Interviewer: How does a binder grip a surface where charged arginines lie beside exposed hydrophobic side chains? That is the problem on the ferredoxin subunit of nitrite reductase and ring-hydroxylating dioxygenase from Pseudonocardiaceae.

The target: MRRGSVVVRQIGPDEILVETPERRVIAASECPHRKGRMRFGRVDPKRMSITCPLHYSTFDLLTGQQLSGPPCGPLRVSVAEHESPR

The starting minibinder, 92 residues long: SGRELLRLFRRVADAFIREMRRGRSALYVADEDRERLEEFAESFPDDSPVARALRVFFRAIVEFGQKRTPEALREFRRAVREIERVLREAAQ

Here is the predicted structure of the unmutated complex.
């Protein structure tokens, strides 16, 4: 895992920024399962996924869909480079 | 306060170590205290020693907290000792 190439940072009261070499994603700061703090989540930049530290709910950062862990709704995400002509 | 953070951290870590020593998954252990610990951690800047240490702790929970091996317990305890040192220094 390449820790130096991944940044997770709180950028507002309810949003985090996840940066990898290829992508920049804005995501909700609270896990939809039980409000785990996603700023402390573990990012896998190869899969582009983030795992909540409370219960391992894991989400695709490009779609927000849950990949594994206790069932919950999707994580709200916005891929910054793909959303520029909103 | 820093002392309150240290007490909360110790309570969470001890609960995890106890369940891991028993060979159990610690996934849901100390949920309320973990949520409170995350709330305390948010009051520090992201680049502070405290926030960095707690980020390491939360990763250790994810990486080791579901494993049922003596090796995982040893790695978790090592992480806990280092994090406790950082938090103790911050509480002074």
């Amino acid at each position: 895992m390449r820790r130096g190439s991944v940044v997770v940072r709180q950028i507002g009261p309810d949003e985090i920024l996840v940066e990898t070499p290829e992508r920049r994603v804005i995501a909700a700061s609270e896990c939809p399962h039980r409000k785990g703090r996603m700023r402390f989540g573990r990012v896998d930049p190869k899969r582009m996924s983030i795992t909540c530290p409370l219960h391992y709910s894991t989400f695709d950062l490009l779609t927000g869909q849950q990949l594994s862990g206790p069932p919950c709704g999707p994580l709200r995400v916005s891929v910054a480079e793909h959303e520029s002509p909103r | 306060s820093g002392r309150e953070l240290l007490r909360l951290f110790r309570r969470v870590a001890d609960a995890f170590i106890r369940e891991m020593r028993r060979g159990r998954s610690a996934l849901y252990v100390a949920d309320e205290d973990r949520e409170r610990l995350e709330e305390f951690a948010e009051s520090f800047p992201d680049d502070s020693p405290v926030a960095r240490a707690l980020r390491v702790f939360f990763r250790a929970i994810v990486e080791f907290g579901q494993k049922r091996t003596p090796e995982a317990l040893r790695e978790f305890r090592r992480a806990v000792r280092e994090i406790e040192r950082v938090l103790r220094e911050a509480a002074q």

Designer: Every structure and outcome here is a computed view of the interface, not a laboratory measurement. Each step is compared with the reference, the best design so far. Edited residues are the binder's; their contacts are the target's.

Interviewer: Take phenylalanine in place of Tyr28, a loop residue resting on His55. Is that deleterious?

Designer: Yes, severely, by prediction. No reliable bound arrangement emerges. Only a hydroxyl is removed, and the contacts don't explain its importance.

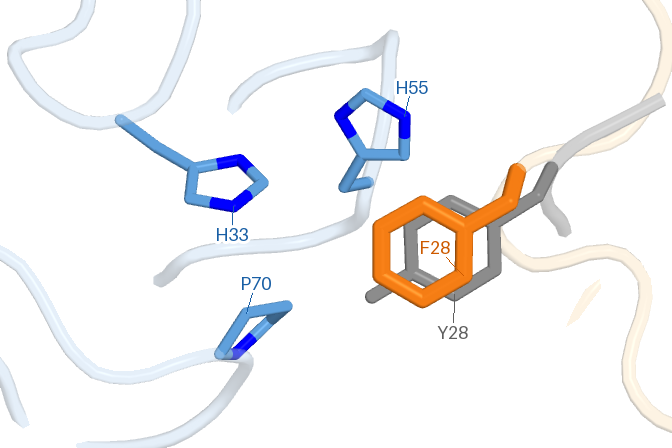
Phenylalanine (orange) in place of Tyr28 (gray), with target His33, His55 and Pro70 (blue). In every panel, a dashed line is a polar contact in that particular model; the text counts only contacts that most of the models share.

Interviewer: Rate arginine in place of Ala51, which grazes Phe40, with asparagine in place of Arg55, near the like-charged Arg39.

Designer: The pair is predicted to hurt badly, leaving the binder's placement uncertain. A bulky cation might be unwelcome here, but neither edit is isolated.

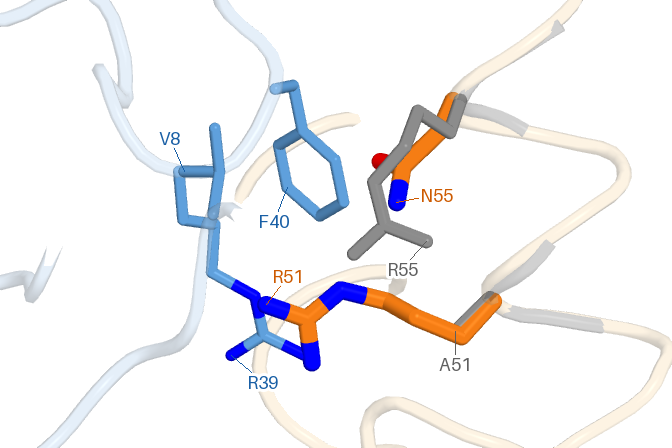
Arginine in place of Ala51 and asparagine in place of Arg55, overlaid on the earlier pose near target Arg39 and Phe40.

Interviewer: Next is methionine in place of Glu38, which touches Leu54 and hydrogen-bonds to Arg37's backbone, with histidine in place of Phe64, which has no lasting contact. True or false: this favors binding.

Designer: True, as modelled, and both carry forward. Met38 lies against Gly36, Arg37, Phe40, Pro53 and Leu54, while His64 stays uninvolved. A flexible nonpolar chain plausibly suits that patch, though the edits share the credit.

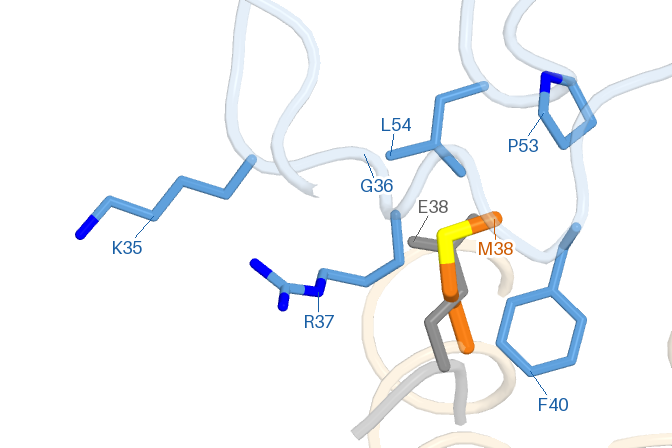
Methionine in place of Glu38, with target Arg37, Phe40, Pro53 and Leu54.

Interviewer: Any penalty from glutamate in place of Tyr28, the ring against His55?

Designer: None predicted, and no bonus either, so the reference stands. Glu28 makes no persistent contact. The ring seems dispensable here, which leaves the phenylalanine result puzzling.

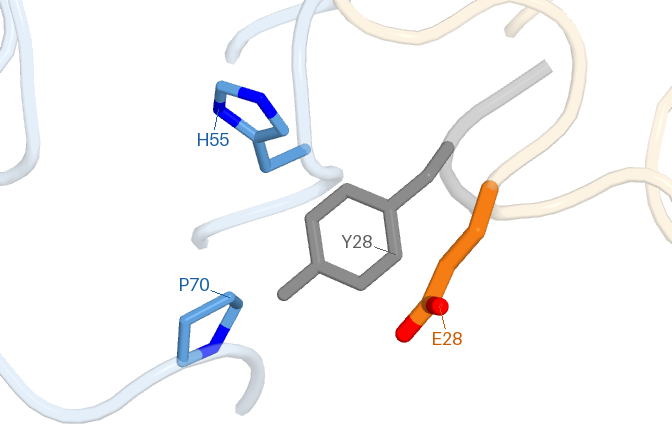
Glutamate in place of Tyr28, with target His55 and Pro70.

Interviewer: Consider lysine in place of Arg34, which hydrogen-bonds to the backbone of Pro53 and Leu54. Away from the interface, add aspartate in place of Gly2 and isoleucine in place of Ala79. What's the outcome?

Designer: A predicted improvement, and all three join the reference. Lys34 keeps those bonds and the others still make no contact, so the interface doesn't explain the gain.

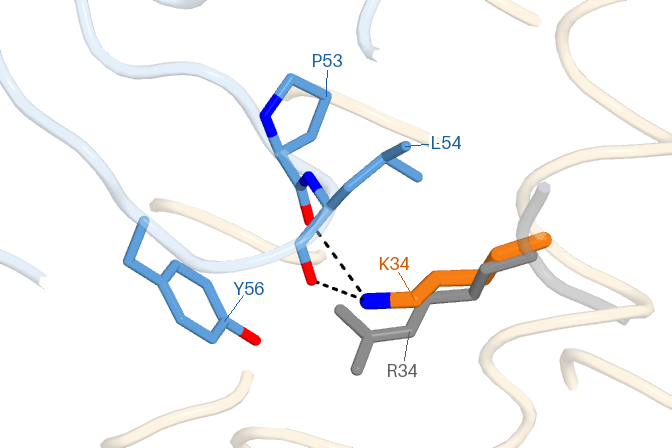
Lysine in place of Arg34, with target Pro53, Leu54 and Tyr56.

Interviewer: With asparagine in place of Glu42, which salt-bridges Arg37, and phenylalanine in place of Arg55, which now touches Phe40, is binding more or less avid?

Designer: Less avid, the prediction suggests. Asn42 hydrogen-bonds to Arg39, and Phe55 still meets Phe40. Neutral hydrogen bonds may be a poor exchange for the salt bridge.

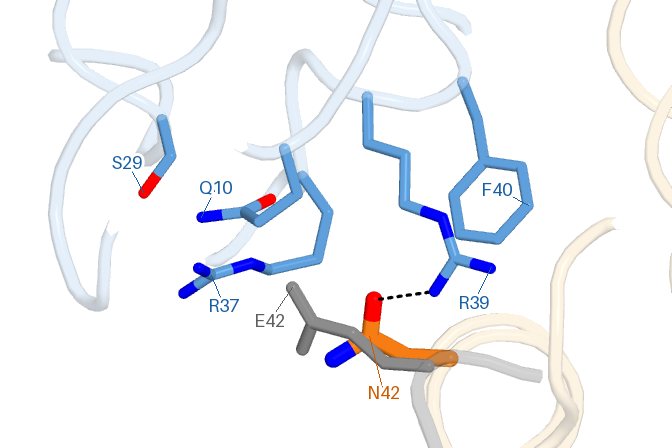
Asparagine in place of Glu42, with target Arg37, Arg39 and Phe40.

Interviewer: Now isoleucine in place of that Glu42, histidine in place of Phe58, which covers Phe40 and Pro53, and leucine in place of Gln66, against Tyr56. Deleterious?

Designer: Yes, strongly, in the model. The binder shifts: Ile42 meets Phe40, His58 moves to Arg42 and Tyr56, and Leu66 stays on Tyr56. Losing both a charge pair and hydrophobic cover may unseat it.

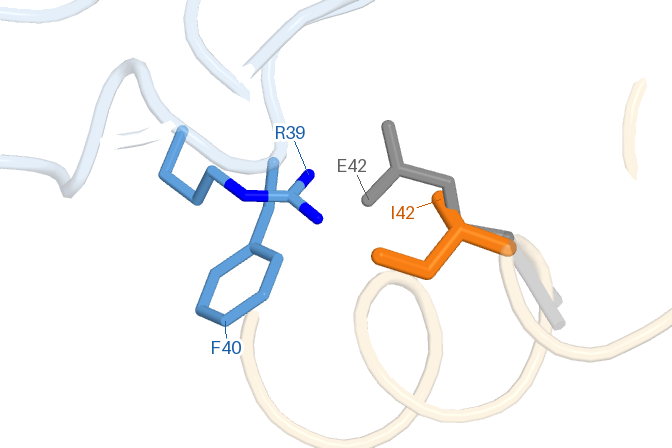
Isoleucine in place of Glu42, with the old binder overlaid on the new pose near target Arg39 and Phe40.

Interviewer: Rate arginine in place of Asp2, outside the interface, with glutamate in place of Gln66, beside Tyr56.

Designer: It is expected to hurt. Glu66 still touches Tyr56, but the binder's Val62 loses that ring and its Lys34 releases Pro53. Either charge change could be responsible.

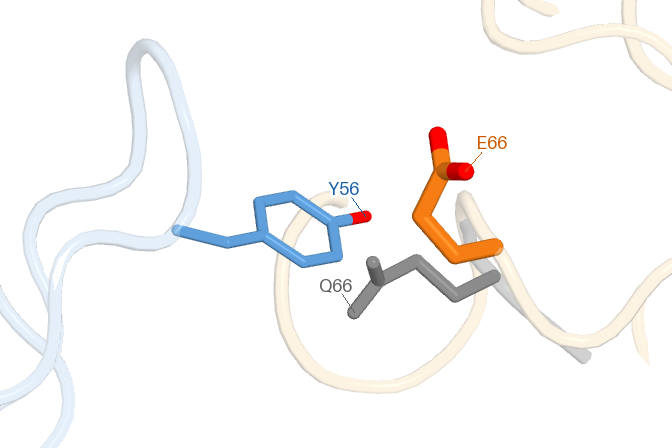
Glutamate in place of Gln66, with target Tyr56.

Interviewer: True or false: aspartate in place of Glu63, which salt-bridges Arg42, and methionine in place of Gln66, on Tyr56, would favor binding.

Designer: False; predicted binding is about unchanged, and the reference stays. Both positions keep their partners. The same Val62 and Lys34 contacts vanish, so those losses alone hardly explain the previous step.

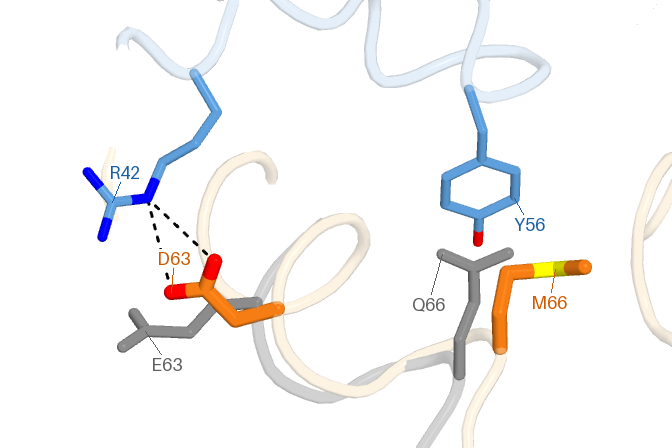
Aspartate in place of Glu63 and methionine in place of Gln66, with target Arg42 and Tyr56.

Interviewer: Take glutamate in place of Lys34, bonded to Pro53 and Leu54, and arginine in place of both Glu35 and Glu42, which pair with the target's Arg34 and Arg37 respectively. Any penalty?

Designer: Yes, a heavy predicted penalty, with no dependable complex. The new arginines would probably face target arginines, and glutamate cannot donate hydrogen bonds to backbone carbonyls.

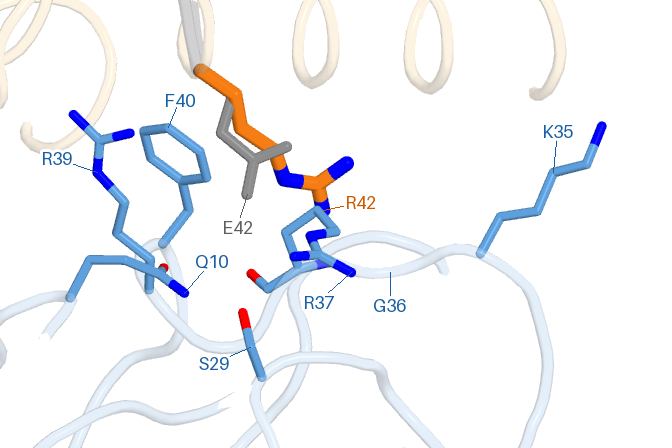
Arginine in place of Glu42, overlaid on the earlier pose near target Arg37 and Arg39.

Interviewer: What comes of methionine in place of Ala41, on Phe40, aspartate in place of Glu42, paired with Arg37, and glycine in place of Ala51, which brushes Arg39?

Designer: A large computed reduction. Met41 keeps Phe40, Asp42 bridges Arg37 and Arg39, and Gly51 loses touch. The binder's Lys34 and Met38 both leave Pro53. Extra bulk, a shorter acid or a glycine-loosened helix could each contribute.

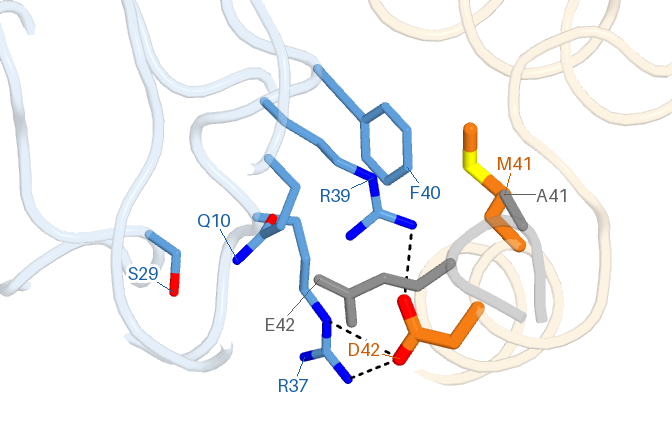
Aspartate in place of Glu42 and methionine in place of Ala41, with target Arg37, Arg39 and Phe40.

Interviewer: And alanine in place of Glu42 alone, Arg37's partner: more or less avid?

Designer: Much less avid, by prediction. Ala42 merely skims Arg39, and the backbone bond from the binder's Phe44 to Arg39 disappears. This isolates the glutamate, whose charge and reach both seem useful.

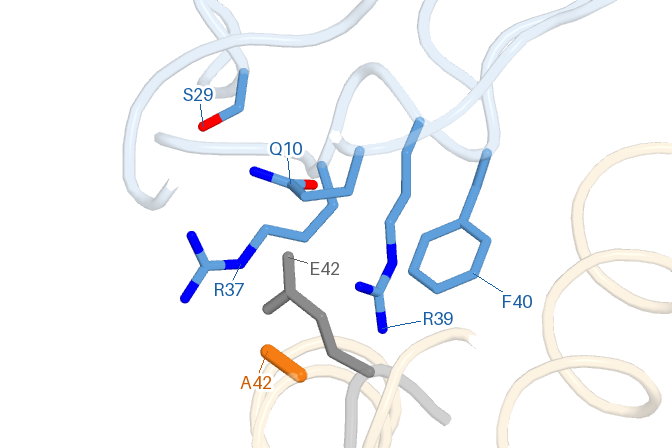
Alanine in place of Glu42, with target Arg37, Arg39 and Phe40.

Interviewer: Is aspartate in place of Glu39, which has no regular partner, deleterious?

Designer: No, it is predicted to be advantageous, and it enters the reference. Asp39 salt-bridges Arg37, and the binder's Lys34 and Gln66 gain hydrogen bonds to Tyr56, though its Met38 loses some packing. The shorter chain probably positions its charge better.

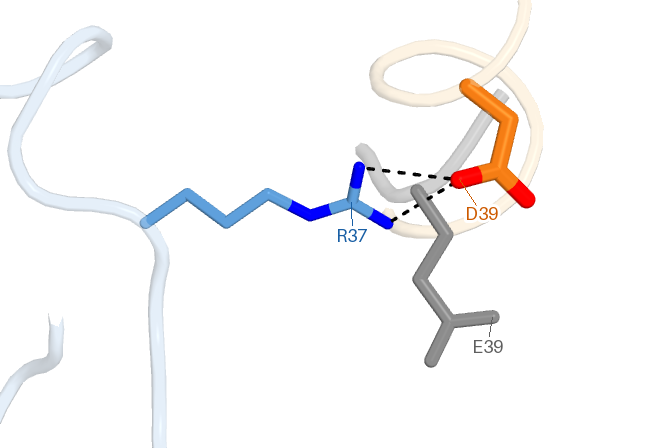
Aspartate in place of Glu39, with target Arg37.

Interviewer: Rate threonine in place of Asp31, which leans on His55 and hydrogen-bonds to it.

Designer: It hurts greatly in the model. Thr31 keeps the bond and adds Leu54, but the new bonds to Tyr56 go. A carboxylate may hold this end in register better than a hydroxyl.

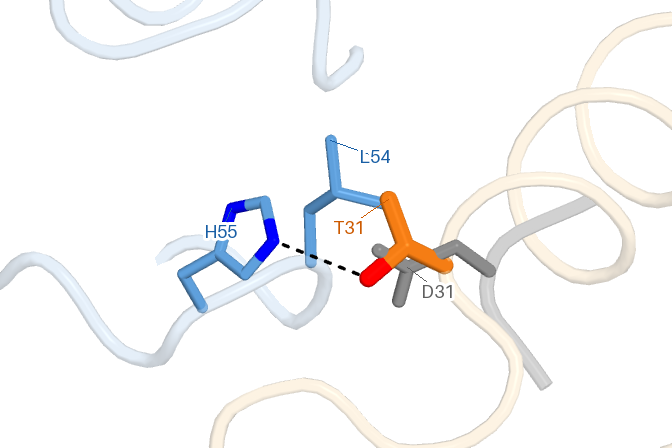
Threonine in place of Asp31, with target Leu54 and His55.

Interviewer: Try arginine in place of Lys34, now bonded to Pro53, Leu54 and Tyr56, with alanine in place of Arg55, on Phe40. True or false: that favors binding.

Designer: False; it is predicted to disfavor binding. The restored arginine keeps the backbone bonds but misses Tyr56, while Ala55 still touches Phe40. The binder's Asp39 also loses Arg37. Lysine may fit better, but neither edit is isolated.

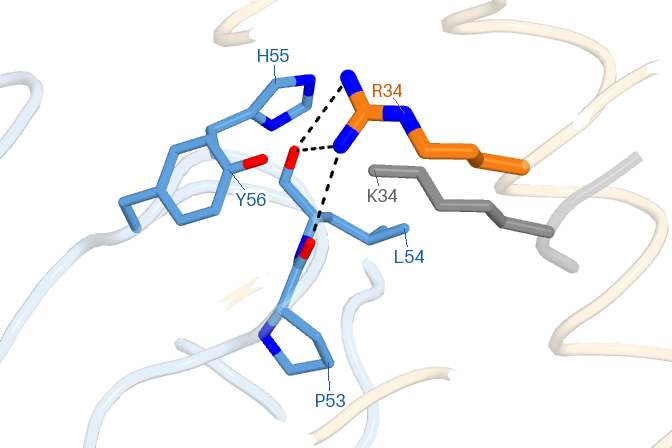
Arginine in place of Lys34, with target Pro53, Leu54 and Tyr56.

Interviewer: Any penalty from isoleucine in place of Val62, against Arg42, Thr51 and Pro53, with glutamine in place of Glu63, salt-bridged to Arg42?

Designer: None; it's a predicted bonus, and both are kept. Ile62 additionally reaches Gly41, and Gln63 hydrogen-bonds to Arg42. Fuller packing may help, and that salt bridge appears expendable.

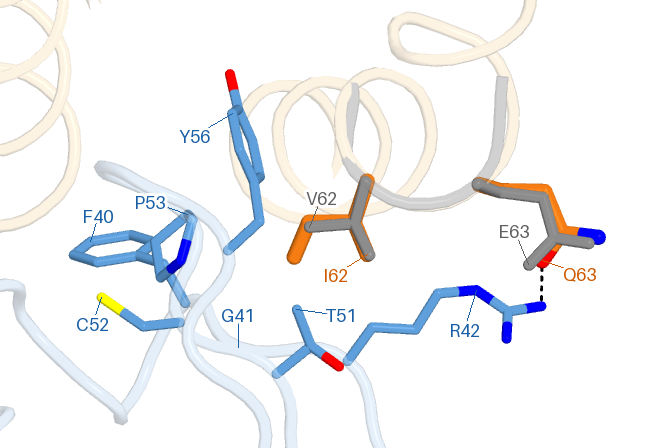
Isoleucine in place of Val62 and glutamine in place of Glu63, with target Gly41, Arg42, Thr51 and Pro53.

Interviewer: What follows from isoleucine in place of Lys34, with its bonds to Pro53, Leu54 and Tyr56, and tyrosine in place of Phe58, over Phe40 and Pro53?

Designer: A steep predicted reduction, with no trustworthy docking. Isoleucine cannot make those bonds, and tyrosine may push a hydroxyl into a nonpolar contact.

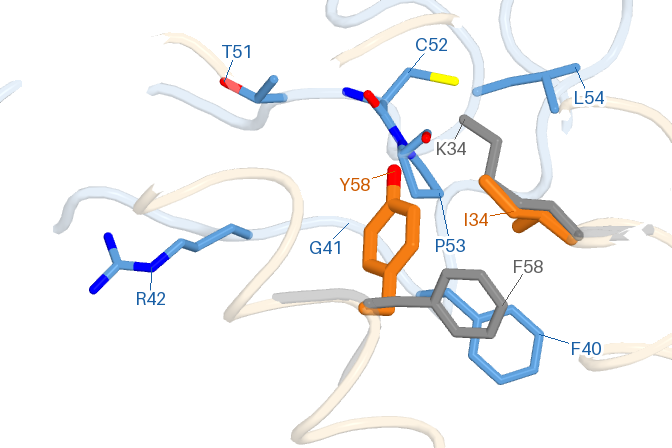
Tyrosine in place of Phe58 and isoleucine in place of Lys34, overlaid on the earlier pose near target Phe40, Pro53 and Leu54.

Interviewer: Take alanine in place of that Lys34, tyrosine in place of Phe16, which grazes Tyr56, and leucine in place of Glu35, which now engages Arg37 and Leu54. More or less avid?

Designer: Less avid, as computed. Ala34 scarcely reaches Leu54, and Leu35 keeps Leu54 but loses Arg37. Tyr16 takes over the bonds to the Pro53 and Leu54 backbone, perhaps compensating in part.

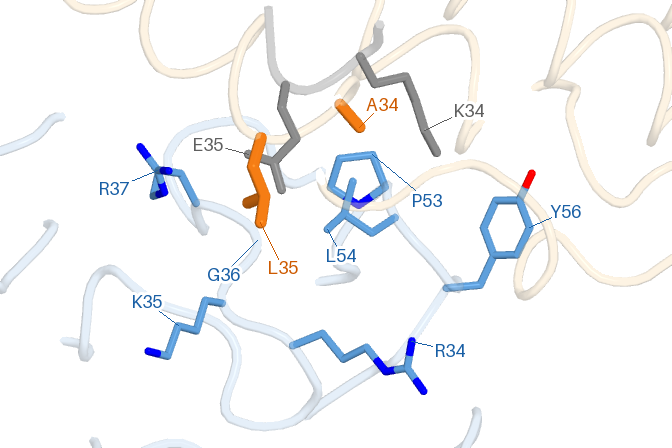
Leucine in place of Glu35 and alanine in place of Lys34, with target Arg37, Pro53 and Leu54.

Interviewer: Consider serine in place of Asp31, bonded to His55, glycine in place of Asp46, salt-bridged to Arg39, and histidine in place of Arg55, on Phe40. Deleterious?

Designer: Yes, very, by prediction. Ser31 keeps its bond, Gly46 loses the bridge, and the new histidine stays on Phe40 and bonds to Arg39's backbone. Removing two acids is a plausible cause.

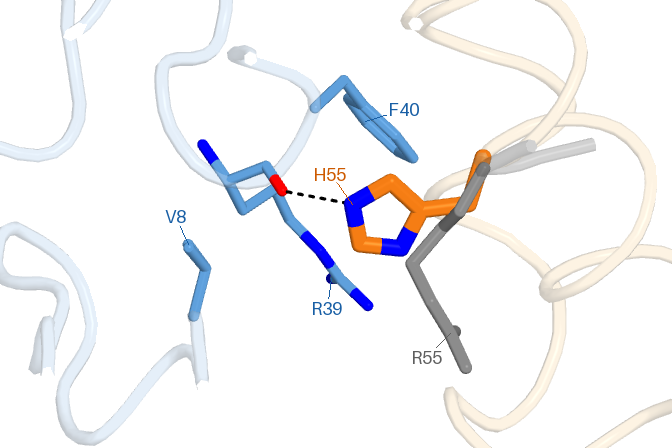
Histidine in place of Arg55, with target Val8, Arg39 and Phe40.

Interviewer: Which design is best overall?

Designer: The reference carrying Asp2, Lys34, Met38, Asp39, Ile62, Gln63, His64 and Ile79. It is predicted to bind far better than the start, with a confidently modelled interface.

Its sequence: SDRELLRLFRRVADAFIREMRRGRSALYVADEDKERLMDFAESFPDDSPVARALRVFFRAIIQHGQKRTPEALREFRRIVREIERVLREAAQ

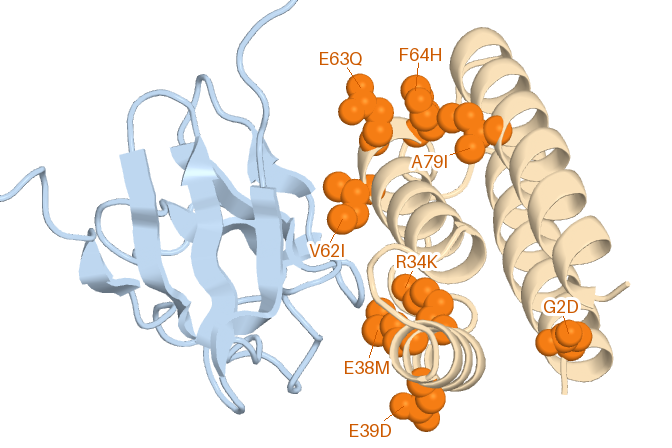
The final complex, target pale blue and binder pale orange, with side chains that differ from the start as orange spheres.

Interviewer: So what does this target want?

Designer: The predictions favor acids facing its Arg37 and Arg39, especially the binder's Glu42 and Asp39, supported by Glu35 and Asp46. They favor nonpolar Met38, Phe58 and Ile62 over the target's Phe40 and Pro53 patch. Aspartate suits binder position 31, against the target's His55, and a donor such as lysine suits position 34, beside the Pro53 and Leu54 backbone. Neutral glutamine suffices opposite the target's Arg42.

Among single edits, they disfavor alanine at binder position 42, threonine at 31 and phenylalanine at 28. On the weaker evidence of combined edits, avoid reversing the charges facing the arginines, removing the donor at 34, or making position 58 more polar.